# Editing a nanobody against a STAS/SEC14 domain protein

The target is a STAS/SEC14 domain-containing protein from Motiliproteus, possibly a single domain of it. Its binding site spans helices and neighbouring loops, with a mix of aromatic, aliphatic and charged side chains.

Target sequence: MLMKLEQSSTGILGFLASGRLTDNDYKNFLIPAVKTAIDESGQVRLLFQLDGFRGWDIQAAWDDLIFGMEINRNVEKIAIVGDSRWEHWVARLVKALTHGEARHFSLDHVDDAWDWLED

Starting nanobody: QVQLQESGGGLVQAGGSLRLTCALSERNSMIIELGWFRQPPGKEREFVASLNLYSGSTHYTDSVKGRFTISRDNAENTLYLQMNSLKTEDTAVYYCAALGLFGDLESDEFDYWGQGTQVTVSS

Every structure and binding outcome here is computed, not measured. Residues are numbered sequentially along each chain, not by an antibody scheme. Each variant is made from the baseline, the best design so far, and compared with it.

## N52L

The binder's N52, in CDR2, hydrogen-bonds to the backbone of the target's K95. Does N52L weaken the interaction?

No, the predicted interaction tightens. Leucine packs against K95, while the binder's Y54 leaves the target's N72. Lysine's long hydrocarbon stem probably suits a nonpolar neighbour. N52L joins the baseline.

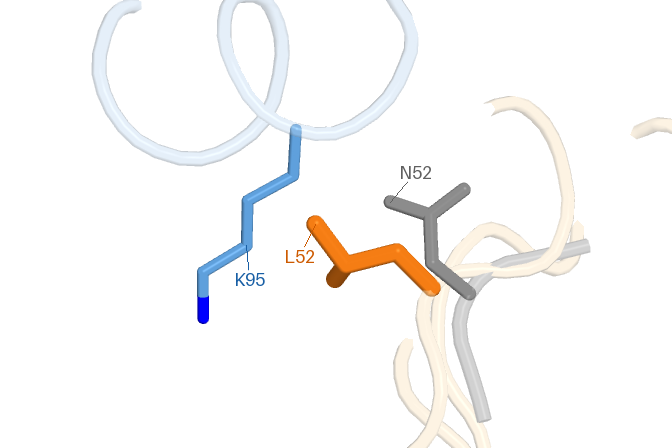
N52L beside the target's K95, with the old side chain gray, the new one orange and target residues blue. Throughout, dashed lines are the polar contacts of just the one model drawn; the text counts only contacts that most of the models share.

## L105V

In CDR3, the binder's L105 rests on the target's W86 and W89. Is L105V likely to hurt?

No, predicted binding stays about the same, so the baseline stands. Valine keeps those contacts, reaches the target's W56 and forms a backbone hydrogen bond with W89. The binder's F102 loses its backbone bond to W56, perhaps offsetting the gains.

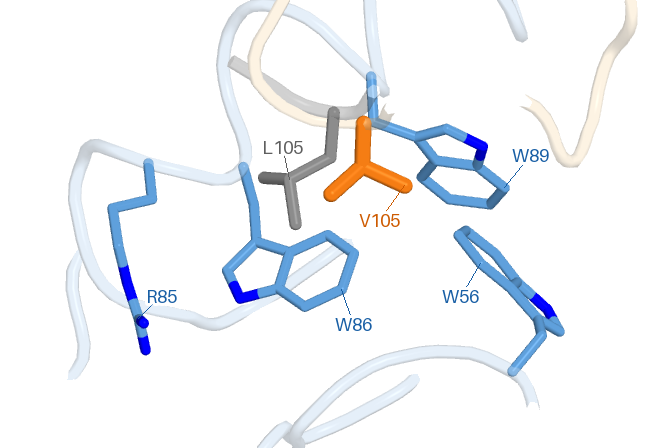
L105V with the target's W56, R85, W86 and W89.

## L101V

The binder's L101, in CDR3, packs against the target's W89 and L93, and its backbone bonds to W89. What verdict describes the predicted effect of L101V?

Decline. Valine keeps the backbone bond but trades that packing for the target's F67. The shorter side chain probably fills this hydrophobic spot less well.

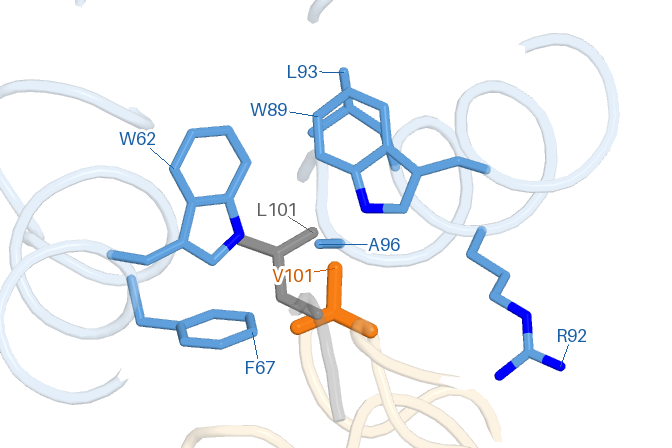
L101V with the target's F67, W89 and L93.

## M30G + L105Y + E106F

The binder's M30, in CDR1, touches the target's W62; L105 touches W86 and W89, and E106 touches R85. Does this combination give the target a stronger partner?

Yes, a stronger one is predicted. The backbone of G30 bonds to the target's D63. Y105 adds packing on the target's G55 and W56, plus hydrogen bonds to the backbones of W56 and W89. F106 lies against R85 and W86, and the binder's Y54 gains a bond to W62.

Aromatic rings plausibly suit this tryptophan-rich surface, though this variant cannot apportion credit. All three edits join the baseline.

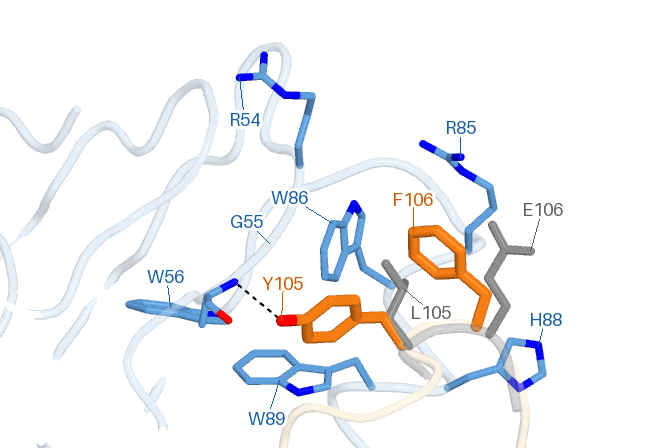
L105Y + E106F with the target's G55, W56, R85, W86 and W89.

## F106H

The binder's F106 lies against the target's R85 and W86. Does F106H weaken the interaction?

Yes, in the model it does. Histidine only grazes the target's R85 and H88, and neighbouring Y105 loses its bond to W56. The smaller, more polar ring probably covers this patch less effectively.

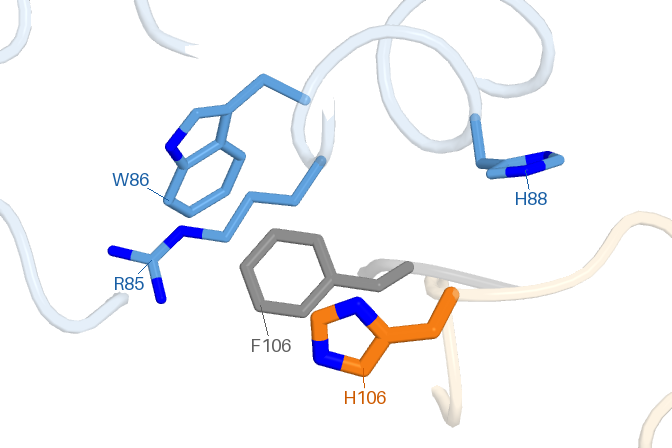
F106H with the target's R85, W86 and H88.

## Y105L

The binder's Y105 packs on the target's G55, W56, W86 and W89 and bonds to the W56 and W89 backbones. Is Y105L likely to hurt?

Yes, binding is predicted to suffer. Leucine still touches the tryptophans but loses G55 and the hydrogen bonds. This reversal isolates tyrosine's value, which probably combines reach with polar anchoring.

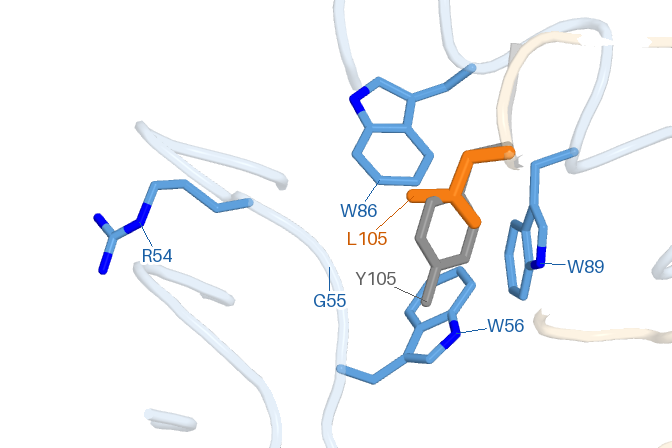
Y105L with the target's G55, W56, W86 and W89.

## Y54T + Y105E + F106Y

The binder's Y54, in CDR2, bonds to the target's W62 and packs on W62 and A96. Y105 spans W56, W86 and W89, while F106 covers R85 and W86. What is the predicted consequence of these edits?

Decline. T54 bonds to the target's K95 backbone and touches A96 and T98. E105 loses W56, and Y106 bonds to R85 but leaves W86. The new polar contacts may not repay the lost aromatic packing, though no edit can be singled out.

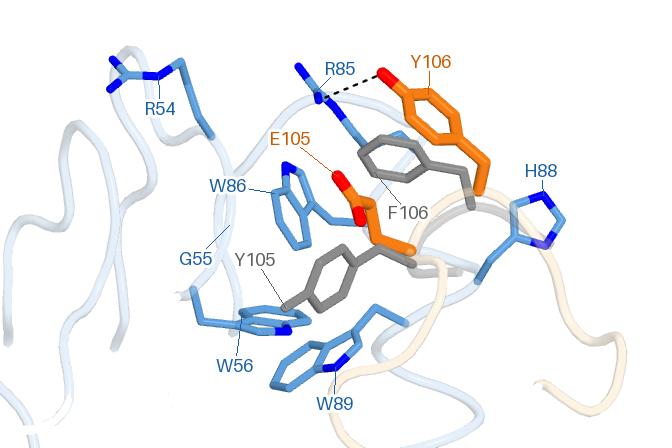
Y105E + F106Y with the target's W56, R85, W86 and W89.

## G30S + Y105F + F106L

The binder's G30 bonds through its backbone to the target's D63, Y105 to the W56 backbone, and F106 packs on R85 and W86. Does this variant make a stronger partner?

No, a weaker one is predicted. S30 loses D63 and just brushes W62, F105 loses W56, and L106 retains only R85. Any of these losses could contribute.

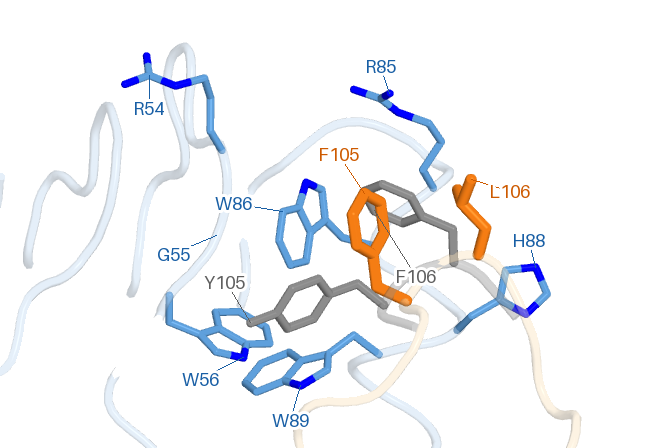
Y105F + F106L with the target's W56, R85, W86 and W89.

## L101Y

The binder's L101 now nestles among the target's W62, W89, R92 and L93. Does L101Y weaken the interaction?

Yes, the predicted loss is large. Tyrosine touches only W62, and the backbone bond to W89 disappears. Since valine also fares worse, this spot seems to need leucine's size and shape.

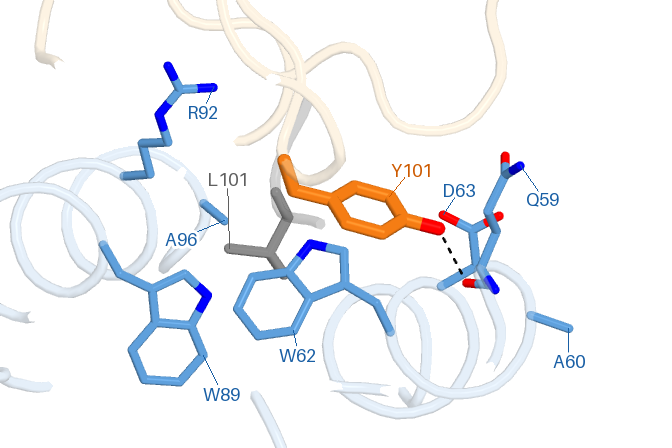
L101Y with the target's W62, W89 and R92.

## D104W

The binder's D104, in CDR3, bonds through its backbone to the target's R92. Is D104W likely to hurt?

Yes, the prediction worsens. That bond survives, but tryptophan adds no contact, and others slip, including the binder's Y105 bond to W56. The bulk or lost charge may disturb the loop.

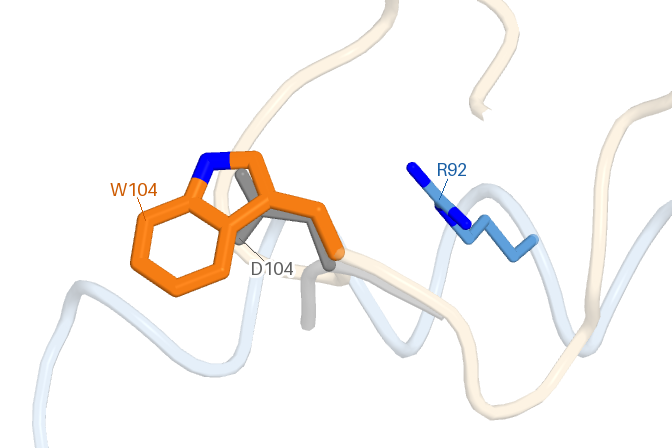
D104W beside the target's R92.

## D111W

The binder's D111, in CDR3, forms a salt bridge with the target's R92. What verdict sums up the predicted effect of D111W?

Decline, and a steep one. Tryptophan finds no lasting contact. Despite some gains elsewhere, the binder's D104 loses its bond to R92, and Y105 its bonds to W56 and W89. The charge pair probably helps organize CDR3 around the arginine.

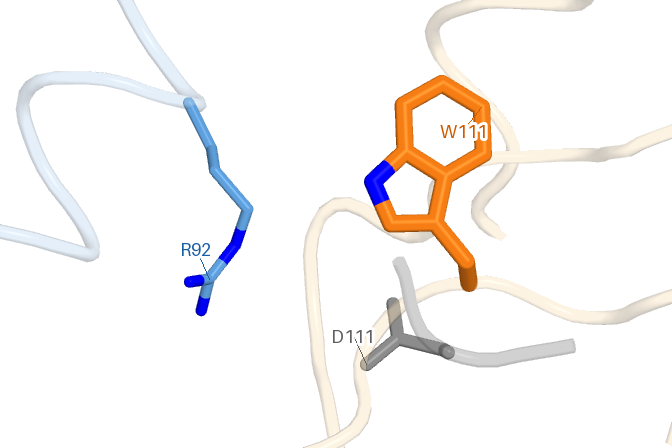
D111W beside the target's R92.

## Y54F + F102L + E109Y

The binder's Y54 contacts the target's W62 and A96. In CDR3, F102 packs on W56, I58, Q59 and W62, and the E109 backbone bonds to R92. Do these edits make a stronger partner?

No, a far weaker one is predicted. F54 keeps only A96, L102 touches W56 and D64, and Y109 scarcely reaches R92. The binder's L101 also leaves W62. Reduced packing around W62 may contribute, but the edits are not separated here.

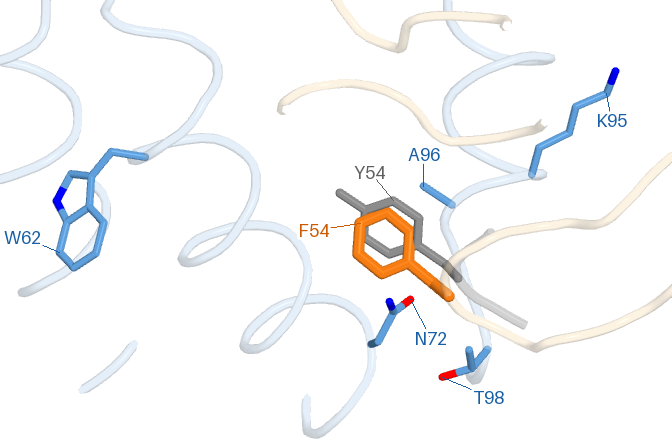
Y54F with the target's W62, N72, K95, A96 and T98.

## N28D + L99F + F102L

The binder's N28, in CDR1, touches the target's D63. L99, in CDR3, rests on R92 and K95, and F102 on W56, I58, Q59 and W62. Does this combination weaken the interaction?

Yes, the prediction is far worse, with no reliable placement of the binder. Charge repulsion near D63, crowding at binder position 99 and lost ring packing are all possible, but there are no trustworthy contacts to inspect.

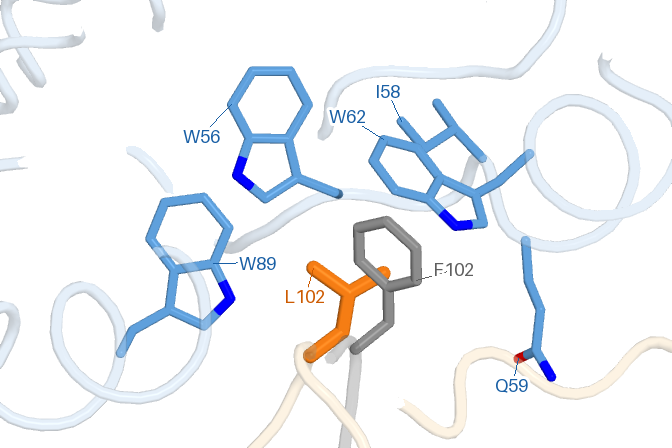
F102L laid onto the baseline's pose, with the target's W56, I58, Q59 and W62.

## G30K + F102T + D108H

The binder's G30 bonds to the target's D63, F102 covers the patch from W56 to W62, and D108, in CDR3, bonds to and packs on H88. Are these edits likely to hurt?

Yes, severely in the prediction, which leaves the binding arrangement uncertain. This variant also removes the F102 ring, a possible cause, though the other edits could matter as much.

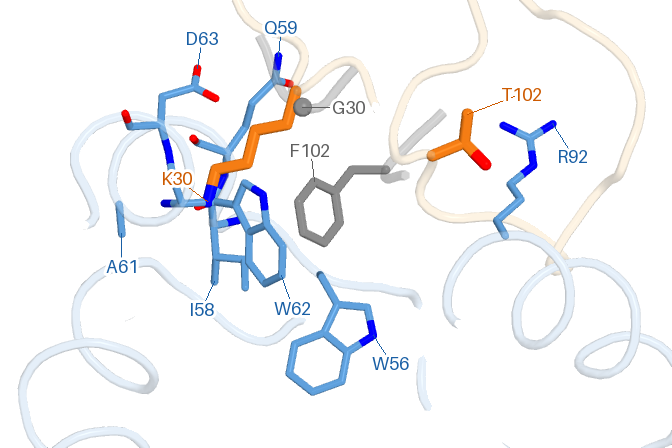
F102T + G30K laid onto the baseline's pose, with the target's W56, I58, Q59, W62 and D63.

## Y54F

The binder's Y54 hydrogen-bonds to the target's W62 and packs on W62 and A96. What predicted effect does Y54F have alone?

None, essentially, and the baseline stands. Phenylalanine keeps A96 and loses W62, so that contact seems dispensable. The large drop with Y54F + F102L + E109Y therefore probably involves the other edits.

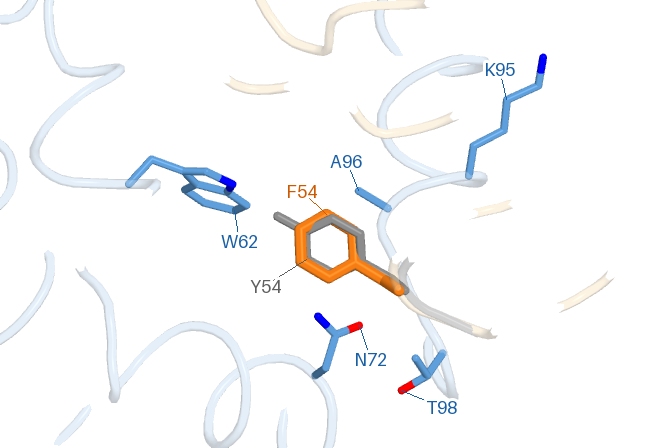
Y54F with the target's W62 and A96.

## F102D + D104Y + Y105W

The binder's F102 packs on the target's W56, I58, Q59 and W62, the D104 backbone bonds to R92, and Y105 spans W56, W86 and W89. Does this variant offer a stronger partner?

No, a much weaker one is predicted, and the model cannot settle on a complex. Placing charge against a largely nonpolar patch while adding bulk nearby could disrupt CDR3, but the cause remains unresolved.

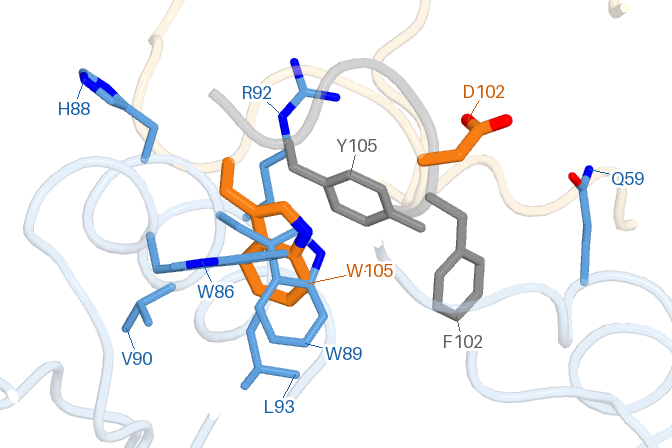
Y105W + F102D laid onto the baseline's pose, with the target's Q59, W86, W89 and R92.

## Y105F

The binder's Y105 lies among the target's tryptophans and bonds to the backbones of W56 and W89. Does Y105F alone weaken the interaction?

Yes, predicted binding weakens. Phenylalanine keeps the tryptophan packing and the W89 bond, but loses G55 and the W56 bond. Only the hydroxyl has been removed, so it likely anchors the ring to the target's loop.

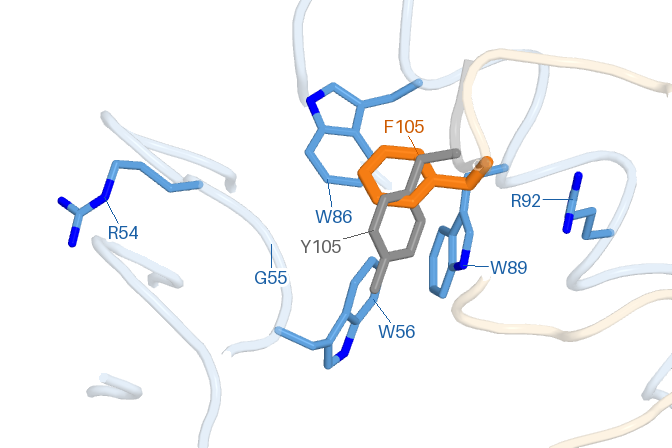
Y105F with the target's G55, W56, W86 and W89.

## L99T

The binder's L99 rests against the target's R92 and K95. Is L99T likely to hurt?

Yes, weaker binding is expected. Threonine hydrogen-bonds to R92 but gives up the packing. Covering the hydrocarbon stems of these basic residues appears to be worth more than the new bond.

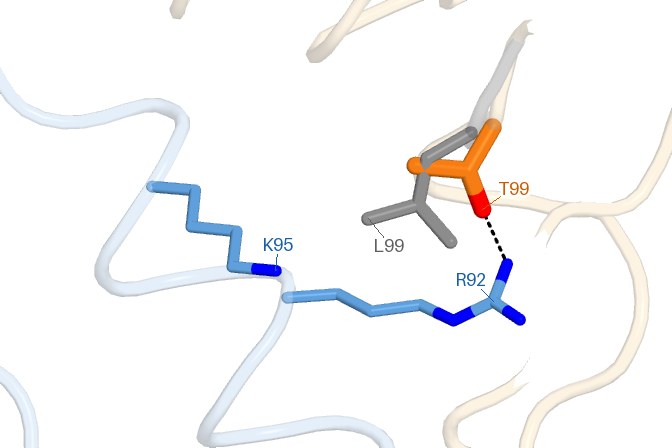
L99T with the target's R92 and K95.

## What this target wants from a binder

The best design carries M30G + N52L + L105Y + E106F. Its predicted binding is far better than the start's, with a confidently modelled interface.

Final nanobody: QVQLQESGGGLVQAGGSLRLTCALSERNSGIIELGWFRQPPGKEREFVASLLLYSGSTHYTDSVKGRFTISRDNAENTLYLQMNSLKTEDTAVYYCAALGLFGDYFSDEFDYWGQGTQVTVSS

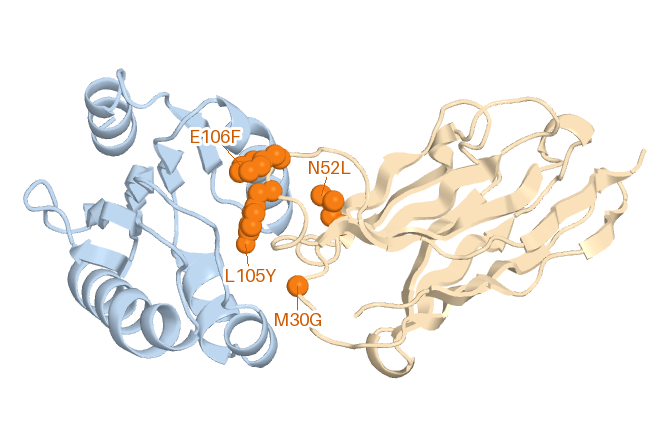
The final complex, with the target pale blue, the binder pale orange and side chains that differ from the start as orange spheres.

The predictions favor an interface carried mainly by CDR3. At binder position 101, they prefer leucine among the target's W62, W89, R92 and L93. At 105, they prefer tyrosine, its ring against the tryptophans and its hydroxyl toward the W56 backbone. At 106, they prefer phenylalanine over R85 and W86. The binder's F102 also looks worth keeping, although it is only ever changed alongside other residues.

The target's basic residues appear to want both charge pairing and nonpolar cover: binder D111 opposite R92, L99 against R92 and K95, and L52 against K95. Binder position 54 tolerates tyrosine or phenylalanine, while the individual value of G30 is untested.

The predictions argue against shortening or enlarging the side chain at binder position 101, placing tryptophan at 104 or 111, removing the hydroxyl at 105, or trading packing for polarity at 99 and 106.